Student: A leucine sits on a loop of MutT, the target protein, at the site this 92-residue minibinder is modelled against.

The target's sequence is MAPTKACAIVLRQRDNATELLVFRHPLAGIQIVKGKIERGESSQAAALRELWEEAGIRATRVTADLGTWASPYEAQVWALHVCEVTGELPDTWTHRTADDGGLDFEFFWHPLPNAPTAEWHPVFAAAWRLLVARSPGPTAPASPAASSR

The starting binder's is MLLVEFYDPKDKNKKISFDSKNIDKILQELSEKYRRVIMLAVFIYLDDDDGENGVYKDEEGKFKVLKKTKNYIKVEYNGEEFEIRIKVVEEQ

Predicted starting complex, target first:
Amino acid sequence: MAPTKACAIVLRQRDNATELLVFRHPLAGIQIVKGKIERGESSQAAALRELWEEAGIRATRVTADLGTWASPYEAQVWALHVCEVTGELPDTWTHRTADDGGLDFEFFWHPLPNAPTAEWHPVFAAAWRLLVARSPGPTAPASPAASSR
Amino acid sequence: MLLVEFYDPKDKNKKISFDSKNIDKILQELSEKYRRVIMLAVFIYLDDDDGENGVYKDEEGKFKVLKKTKNYIKVEYNGEEFEIRIKVVEEQ
Repeated sequence: MAPTKACAIVLRQRDNATELLVFRHPLAGIQIVKGKIERGESSQAAALRELWEEAGIRATRVTADLGTWASPYEAQVWALHVCEVTGELPDTWTHRTADDGGLDFEFFWHPLPNAPTAEWHPVFAAAWRLLVARSPGPTAPASPAASSR
Repeated sequence: MLLVEFYDPKDKNKKISFDSKNIDKILQELSEKYRRVIMLAVFIYLDDDDGENGVYKDEEGKFKVLKKTKNYIKVEYNGEEFEIRIKVVEEQ
């Protein structure tokens, strides 16, 4: 199935833990950056563009392809891309979008192994389960090669 | 700023109004059912894929869009209908 949305995954290492960049949407709870893939646009380019539009982040490239996901919202297929950003990002910041009269997205970091709280949007809580299963790094304990390091 | 009005027709006195500045506090006080319906409806409204009835389902329930216009969405969640009105206003 061809993806219609690109989801931009940003990870960092802090205190030997992988953390996932998330944001609080003022009406819809905690989410991960995602947006529509436009005509003629690759899913990688869409992920980078959405990081700029929703988070104010200049991402340099996609570093990993976590594949596609048939989301629980009717046949909406997401392409999931790990993105490398320029420099260090703050522990938290607010980005004001131009859409819908101006929305303030509050960005922060979620320790990737921690299960989502009820504050998470249900679609993105489901996405988190996929990310834990597919993400590179220390959160993939089923691989003997990764564990034996 | 978005203003949101949530209405449960089966509970005639249950009408919840909030905006993007106070929704975190309102969501913490709502039942899990109402919270999920609101979050799913707002997600669908903001996602704005034209004209299609949407279905979301997981282990906790099934959510279906019954009607969507520019400022209004009617949904069904596990056989119950809910109405959500959404309006964009200027911030001051």

How are its mutants judged?

Tutor: Every verdict on binding comes from a prediction of the interface, so structures and outcomes alike are computed, not measured. Each mutant is made from the working design, the best binder so far, and compared with it.

Student: What do D19I and M39W do together? The binder's Asp19 grazes target Leu27, while Met39, on helix 2, rests against target His121 and Pro122.

Tutor: They give a poorer predicted binder. Ile19 still just grazes Leu27. Trp39 adds target Gly29, Glu119 and Trp120, but binder Arg36 leaves Pro122. The ring may be too bulky, though neither mutation is tested alone.

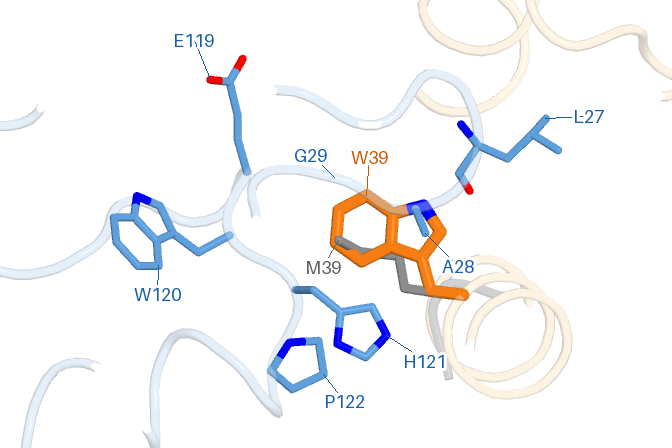
M39W, with the old side chain gray and the new one orange, among target Gly29, Trp120, His121 and Pro122 in blue. Each close-up shows one of several predicted models, with close polar atoms joined by dashes; the discussion ignores those that don't recur across predictions.

Student: And M39I, replacing that same methionine?

Tutor: This too is a poorer predicted binder. Ile39 keeps its contact and backbone hydrogen bond with target His121 but loses Pro122. A shorter, branched chain probably lacks methionine's reach.

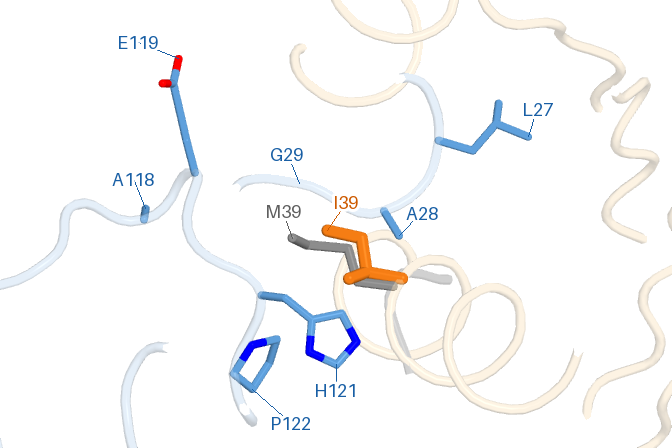
M39I beside target His121 and Pro122.

Student: What about D47S with Y56R? Loop residue Asp47 forms salt bridges with target Lys5 and Lys34, and Tyr56, on strand 3, lies against target Pro72, Tyr73 and Val123.

Tutor: That mutant is a far poorer predicted binder, and it cannot be placed reliably on the target. Lost charge pairing, lost aromatic packing or both could be responsible.

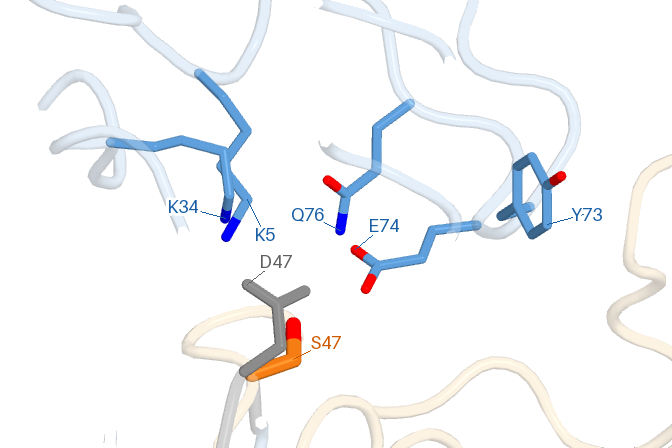
D47S near target Lys5, Lys34 and Gln76.

Student: E91K reverses a loop charge paired with target Arg96. Does it matter?

Tutor: Predicted binding is about the same. Lys91 finds no steady partner, which suggests that this salt bridge near the chain's end is dispensable.

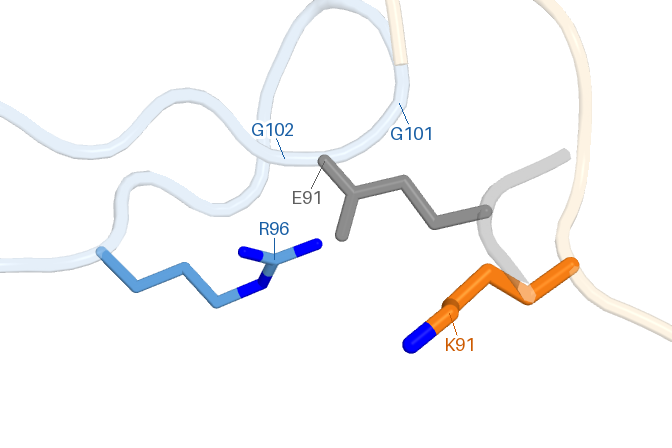
E91K near target Arg96.

Student: F43E puts an acid on helix 2, where phenylalanine touches target Lys34, His121, Val123 and Phe124. What happens?

Tutor: It is a better predicted binder and becomes the working design. Glu43 stays against His121, forms a salt bridge with Lys34 and hydrogen-bonds to target Tyr73. These polar neighbours apparently suit a carboxylate better than a ring.

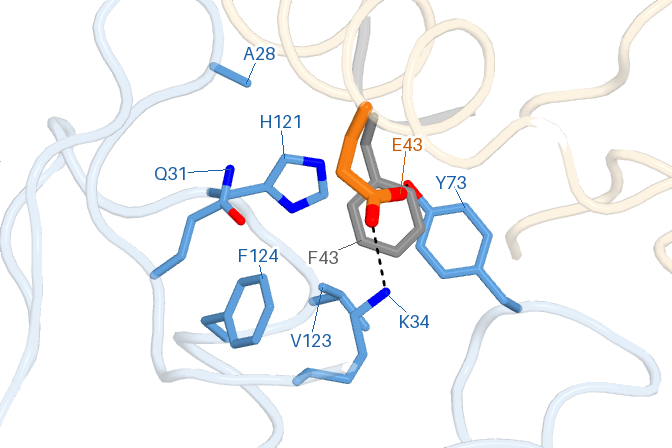
F43E among target Lys34, Tyr73 and His121.

Student: How about L46M? That helix 2 leucine only brushes target His25 and Leu103.

Tutor: It is a comparable predicted binder and is not kept. Met46 settles against Leu103, but the contact seems to add little.

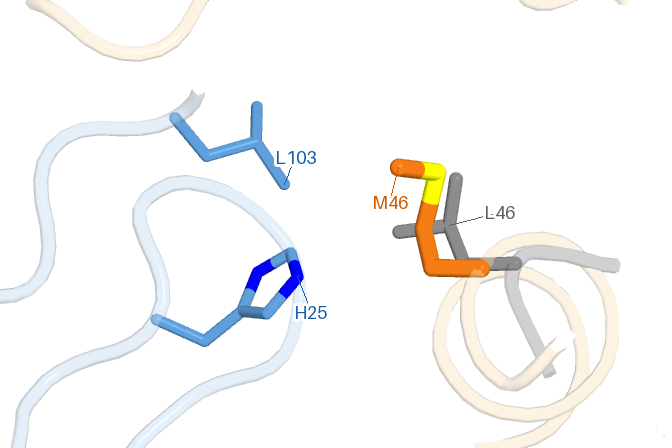
L46M beside target His25 and Leu103.

Student: And K57N, where strand 3 makes a backbone hydrogen bond with target Pro72?

Tutor: Predicted binding hardly moves, so lysine stays. Asn57 makes the same bond, presumably because it needs only main-chain atoms.

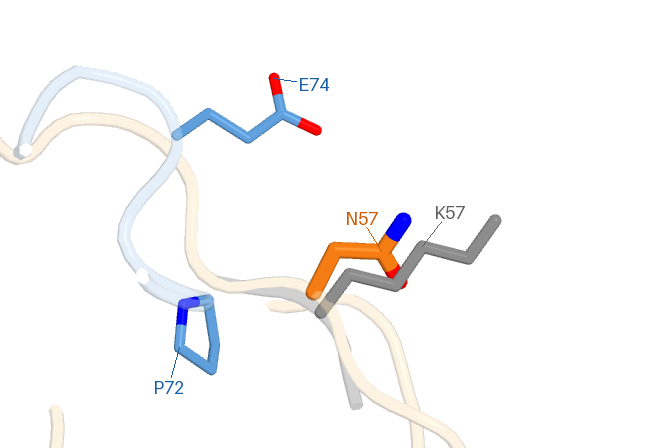
K57N near target Pro72 and Glu74.

Student: What of M39Q with V42I? Met39 now touches target Ala28, Trp120, His121 and Pro122, and Val42, a helical turn along, touches target Leu27 and Ala28.

Tutor: The result is a much poorer predicted binder, with no dependable pose. A polar amide may suit methionine's niche badly, or isoleucine may crowd the target's loop.

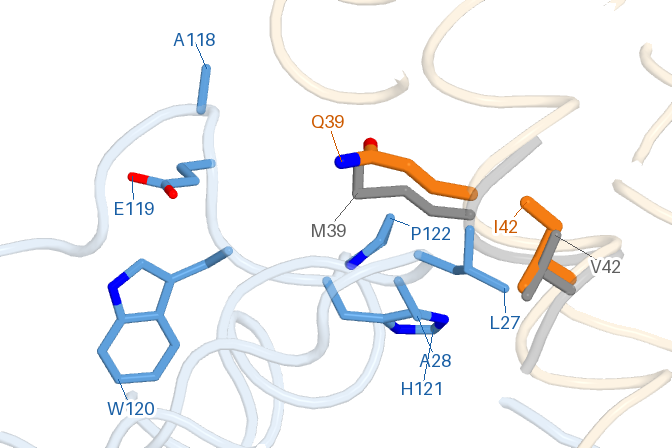
M39Q and V42I near target Leu27, Ala28, Trp120 and His121.

Student: Take V4L with I44A. Val4, on strand 1, scarcely reaches target Leu27, and Ile44, on helix 2, leans on target Tyr73.

Tutor: This is a better predicted binder, and both mutations carry forward. Leu4 packs against Leu27, while Ala44 has no steady contact and binder Asn53 now meets Tyr73. Binder Glu43 trades its salt bridge for a hydrogen bond to target Gln31. Leucine's longer reach or the room alanine frees could explain the gain.

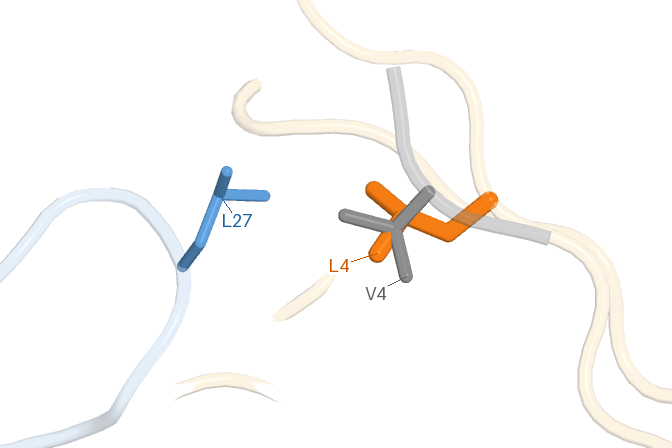
V4L beside target Leu27.

Student: What does Y56V do? Tyr56 now touches target Pro72, Tyr73, Pro122 and Val123, and hydrogen-bonds to the backbone of the latter two.

Tutor: It makes a far poorer predicted binder, whose placement is uncertain. Valine has no hydroxyl and is probably too short to span both stretches of the target.

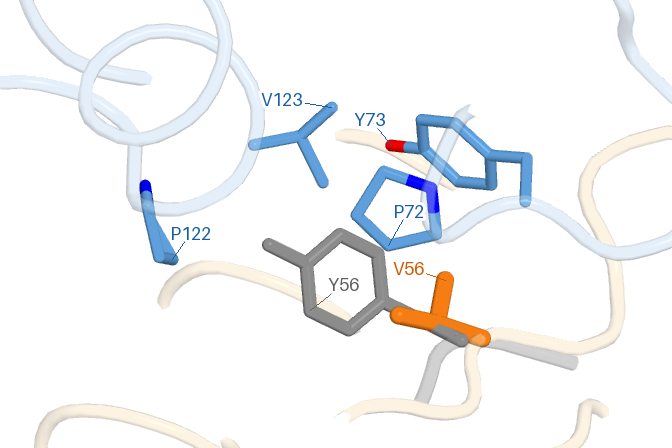
Y56V among target Pro72, Tyr73, Pro122 and Val123.

Student: And D47Q with D48W? Neither loop aspartate has a steady target contact in the working design.

Tutor: They yield a much poorer predicted binder. Gln47 hydrogen-bonds to target Lys34, and Trp48 skims target Gln76. Removing negative charge near the target's lysines may hurt, but the contacts offer no clear explanation.

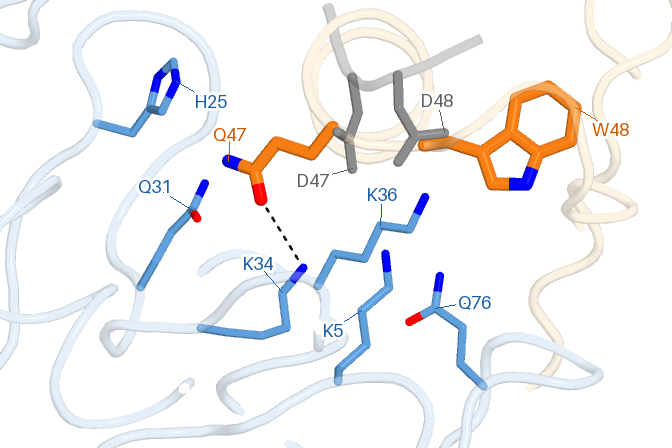
D47Q and D48W near target Lys5, Lys34, Lys36 and Gln76.

Student: How do N53D and V55L fare? Loop residue Asn53 touches target Tyr73 and hydrogen-bonds to Gln76. Val55, on strand 3, lies against target Glu74 and pairs with its backbone.

Tutor: The mutant is a far poorer predicted binder, with no trustworthy pose to inspect. Either the new charge near Glu74 or the larger side chain might upset the backbone pairing.

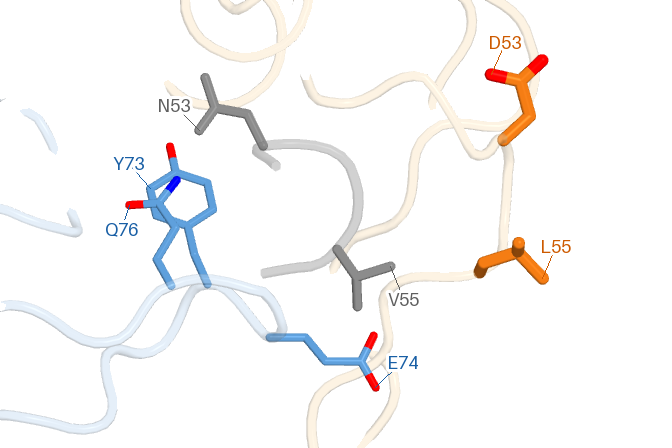
N53D and V55L, laid onto the earlier design's pose, near target Tyr73, Glu74 and Gln76.

Student: What about R36M with E59K? Arg36, on helix 2, rests on target Pro122, while loop residue Glu59 has no steady target partner.

Tutor: That is a much poorer predicted binder. Met36 still meets Pro122 and Lys59 stays free, so the local contacts do not explain it. Elsewhere, binder Glu43 and Tyr56 lose hydrogen bonds to target Gln31 and Val123, respectively.

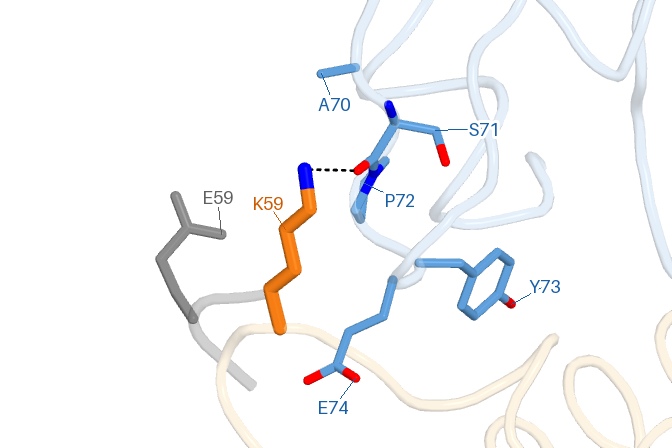
E59K, with the old binder laid onto the new pose, near target Ser71, Pro72 and Glu74.

Student: L40T changes another helix 2 residue resting on target Pro122. What follows?

Tutor: A far poorer predicted binder. Thr40 only brushes the proline, and binder Met39 loses target Ala28 and Trp120. Leucine's nonpolar bulk likely helps seat the helix.

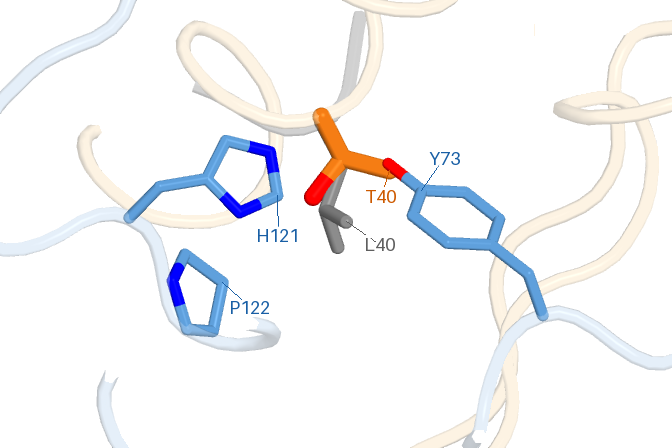
L40T near target Tyr73, His121 and Pro122.

Student: And S20F, where a loop serine touches target Pro26 and Leu27?

Tutor: It is a poorer predicted binder. Phe20 touches the same residues, so the contacts leave the cause open. Perhaps this loop prefers something small or polar.

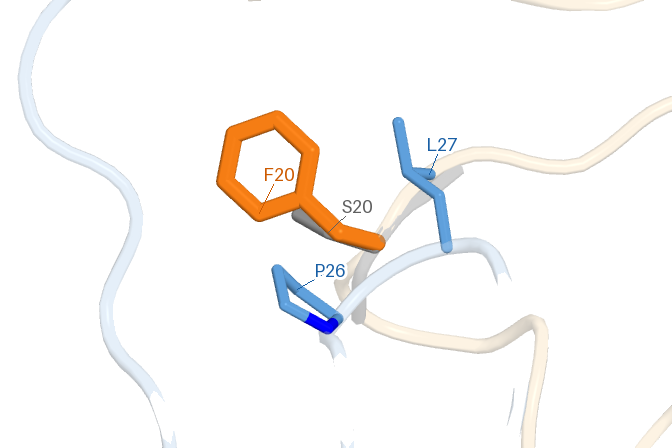
S20F beside target Pro26 and Leu27.

Student: I23G removes a helix 1 side chain lying against target Leu27. What is the effect?

Tutor: The mutant is a better predicted binder and becomes the working design. Gly23 makes little contact, but binder Asp24 now meets target Arg24 and forms a backbone hydrogen bond with target Pro26. The binder's own Leu27 also reaches the target's Leu27. Losing the side chain plausibly lets the helix sit closer.

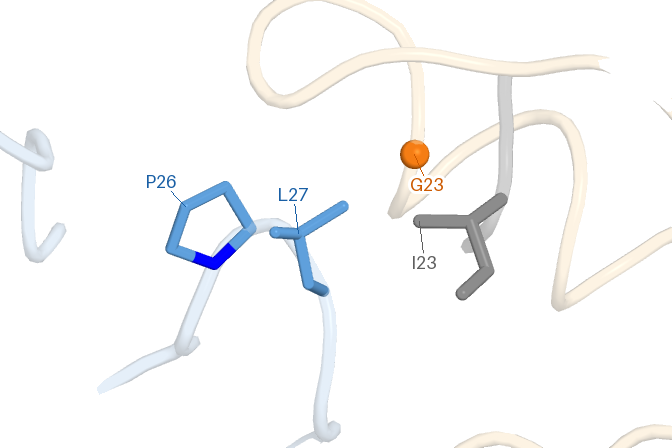
I23G beside target Pro26 and Leu27.

Student: What about Q28H? That helix 1 glutamine touches target Glu119 and hydrogen-bonds to it.

Tutor: It is a similar predicted binder and is not adopted. His28 keeps the hydrogen bond, so either polar side chain seems to serve.

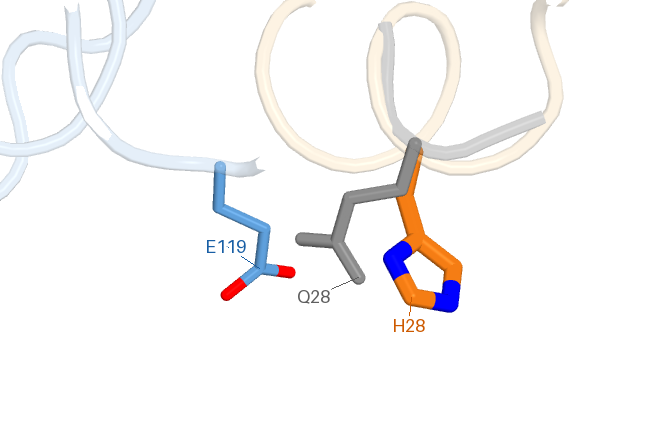
Q28H beside target Glu119.

Student: Which design comes out best overall?

Tutor: The one carrying V4L, I23G, F43E and I44A, a far better predicted binder than the start, with a confidently modelled interface.

Its sequence is MLLLEFYDPKDKNKKISFDSKNGDKILQELSEKYRRVIMLAVEAYLDDDDGENGVYKDEEGKFKVLKKTKNYIKVEYNGEEFEIRIKVVEEQ

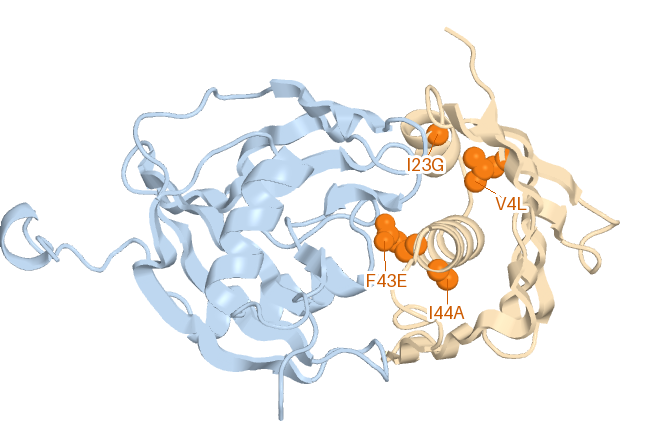
The whole final complex, with the target pale blue, the binder pale orange and side chains that differ from the start as orange spheres.

Student: So what does this target want from a binder?

Tutor: The predictions favor a nonpolar cradle around target Leu27, built from binder Leu2, Leu4, Phe18, Leu27 and Val42, with glycine at 23 apparently allowing a close approach. Against target His121 and Pro122, they favor flexible Met39 and nonpolar Leu40, with glutamate at 43 facing the polar groups nearby. Binder Tyr56 supplies an aromatic ring and hydrogen bonds, while positions 55 and 57 pair with the target's backbone, and acidic Asp49 and Glu52 meet target Lys5.

They disfavor isoleucine at 39, threonine at 40, valine at 56 and phenylalanine at 20. Stripping acids from the binder's loop at 47 and 48 also looks unfavorable, though that evidence comes only from paired mutations.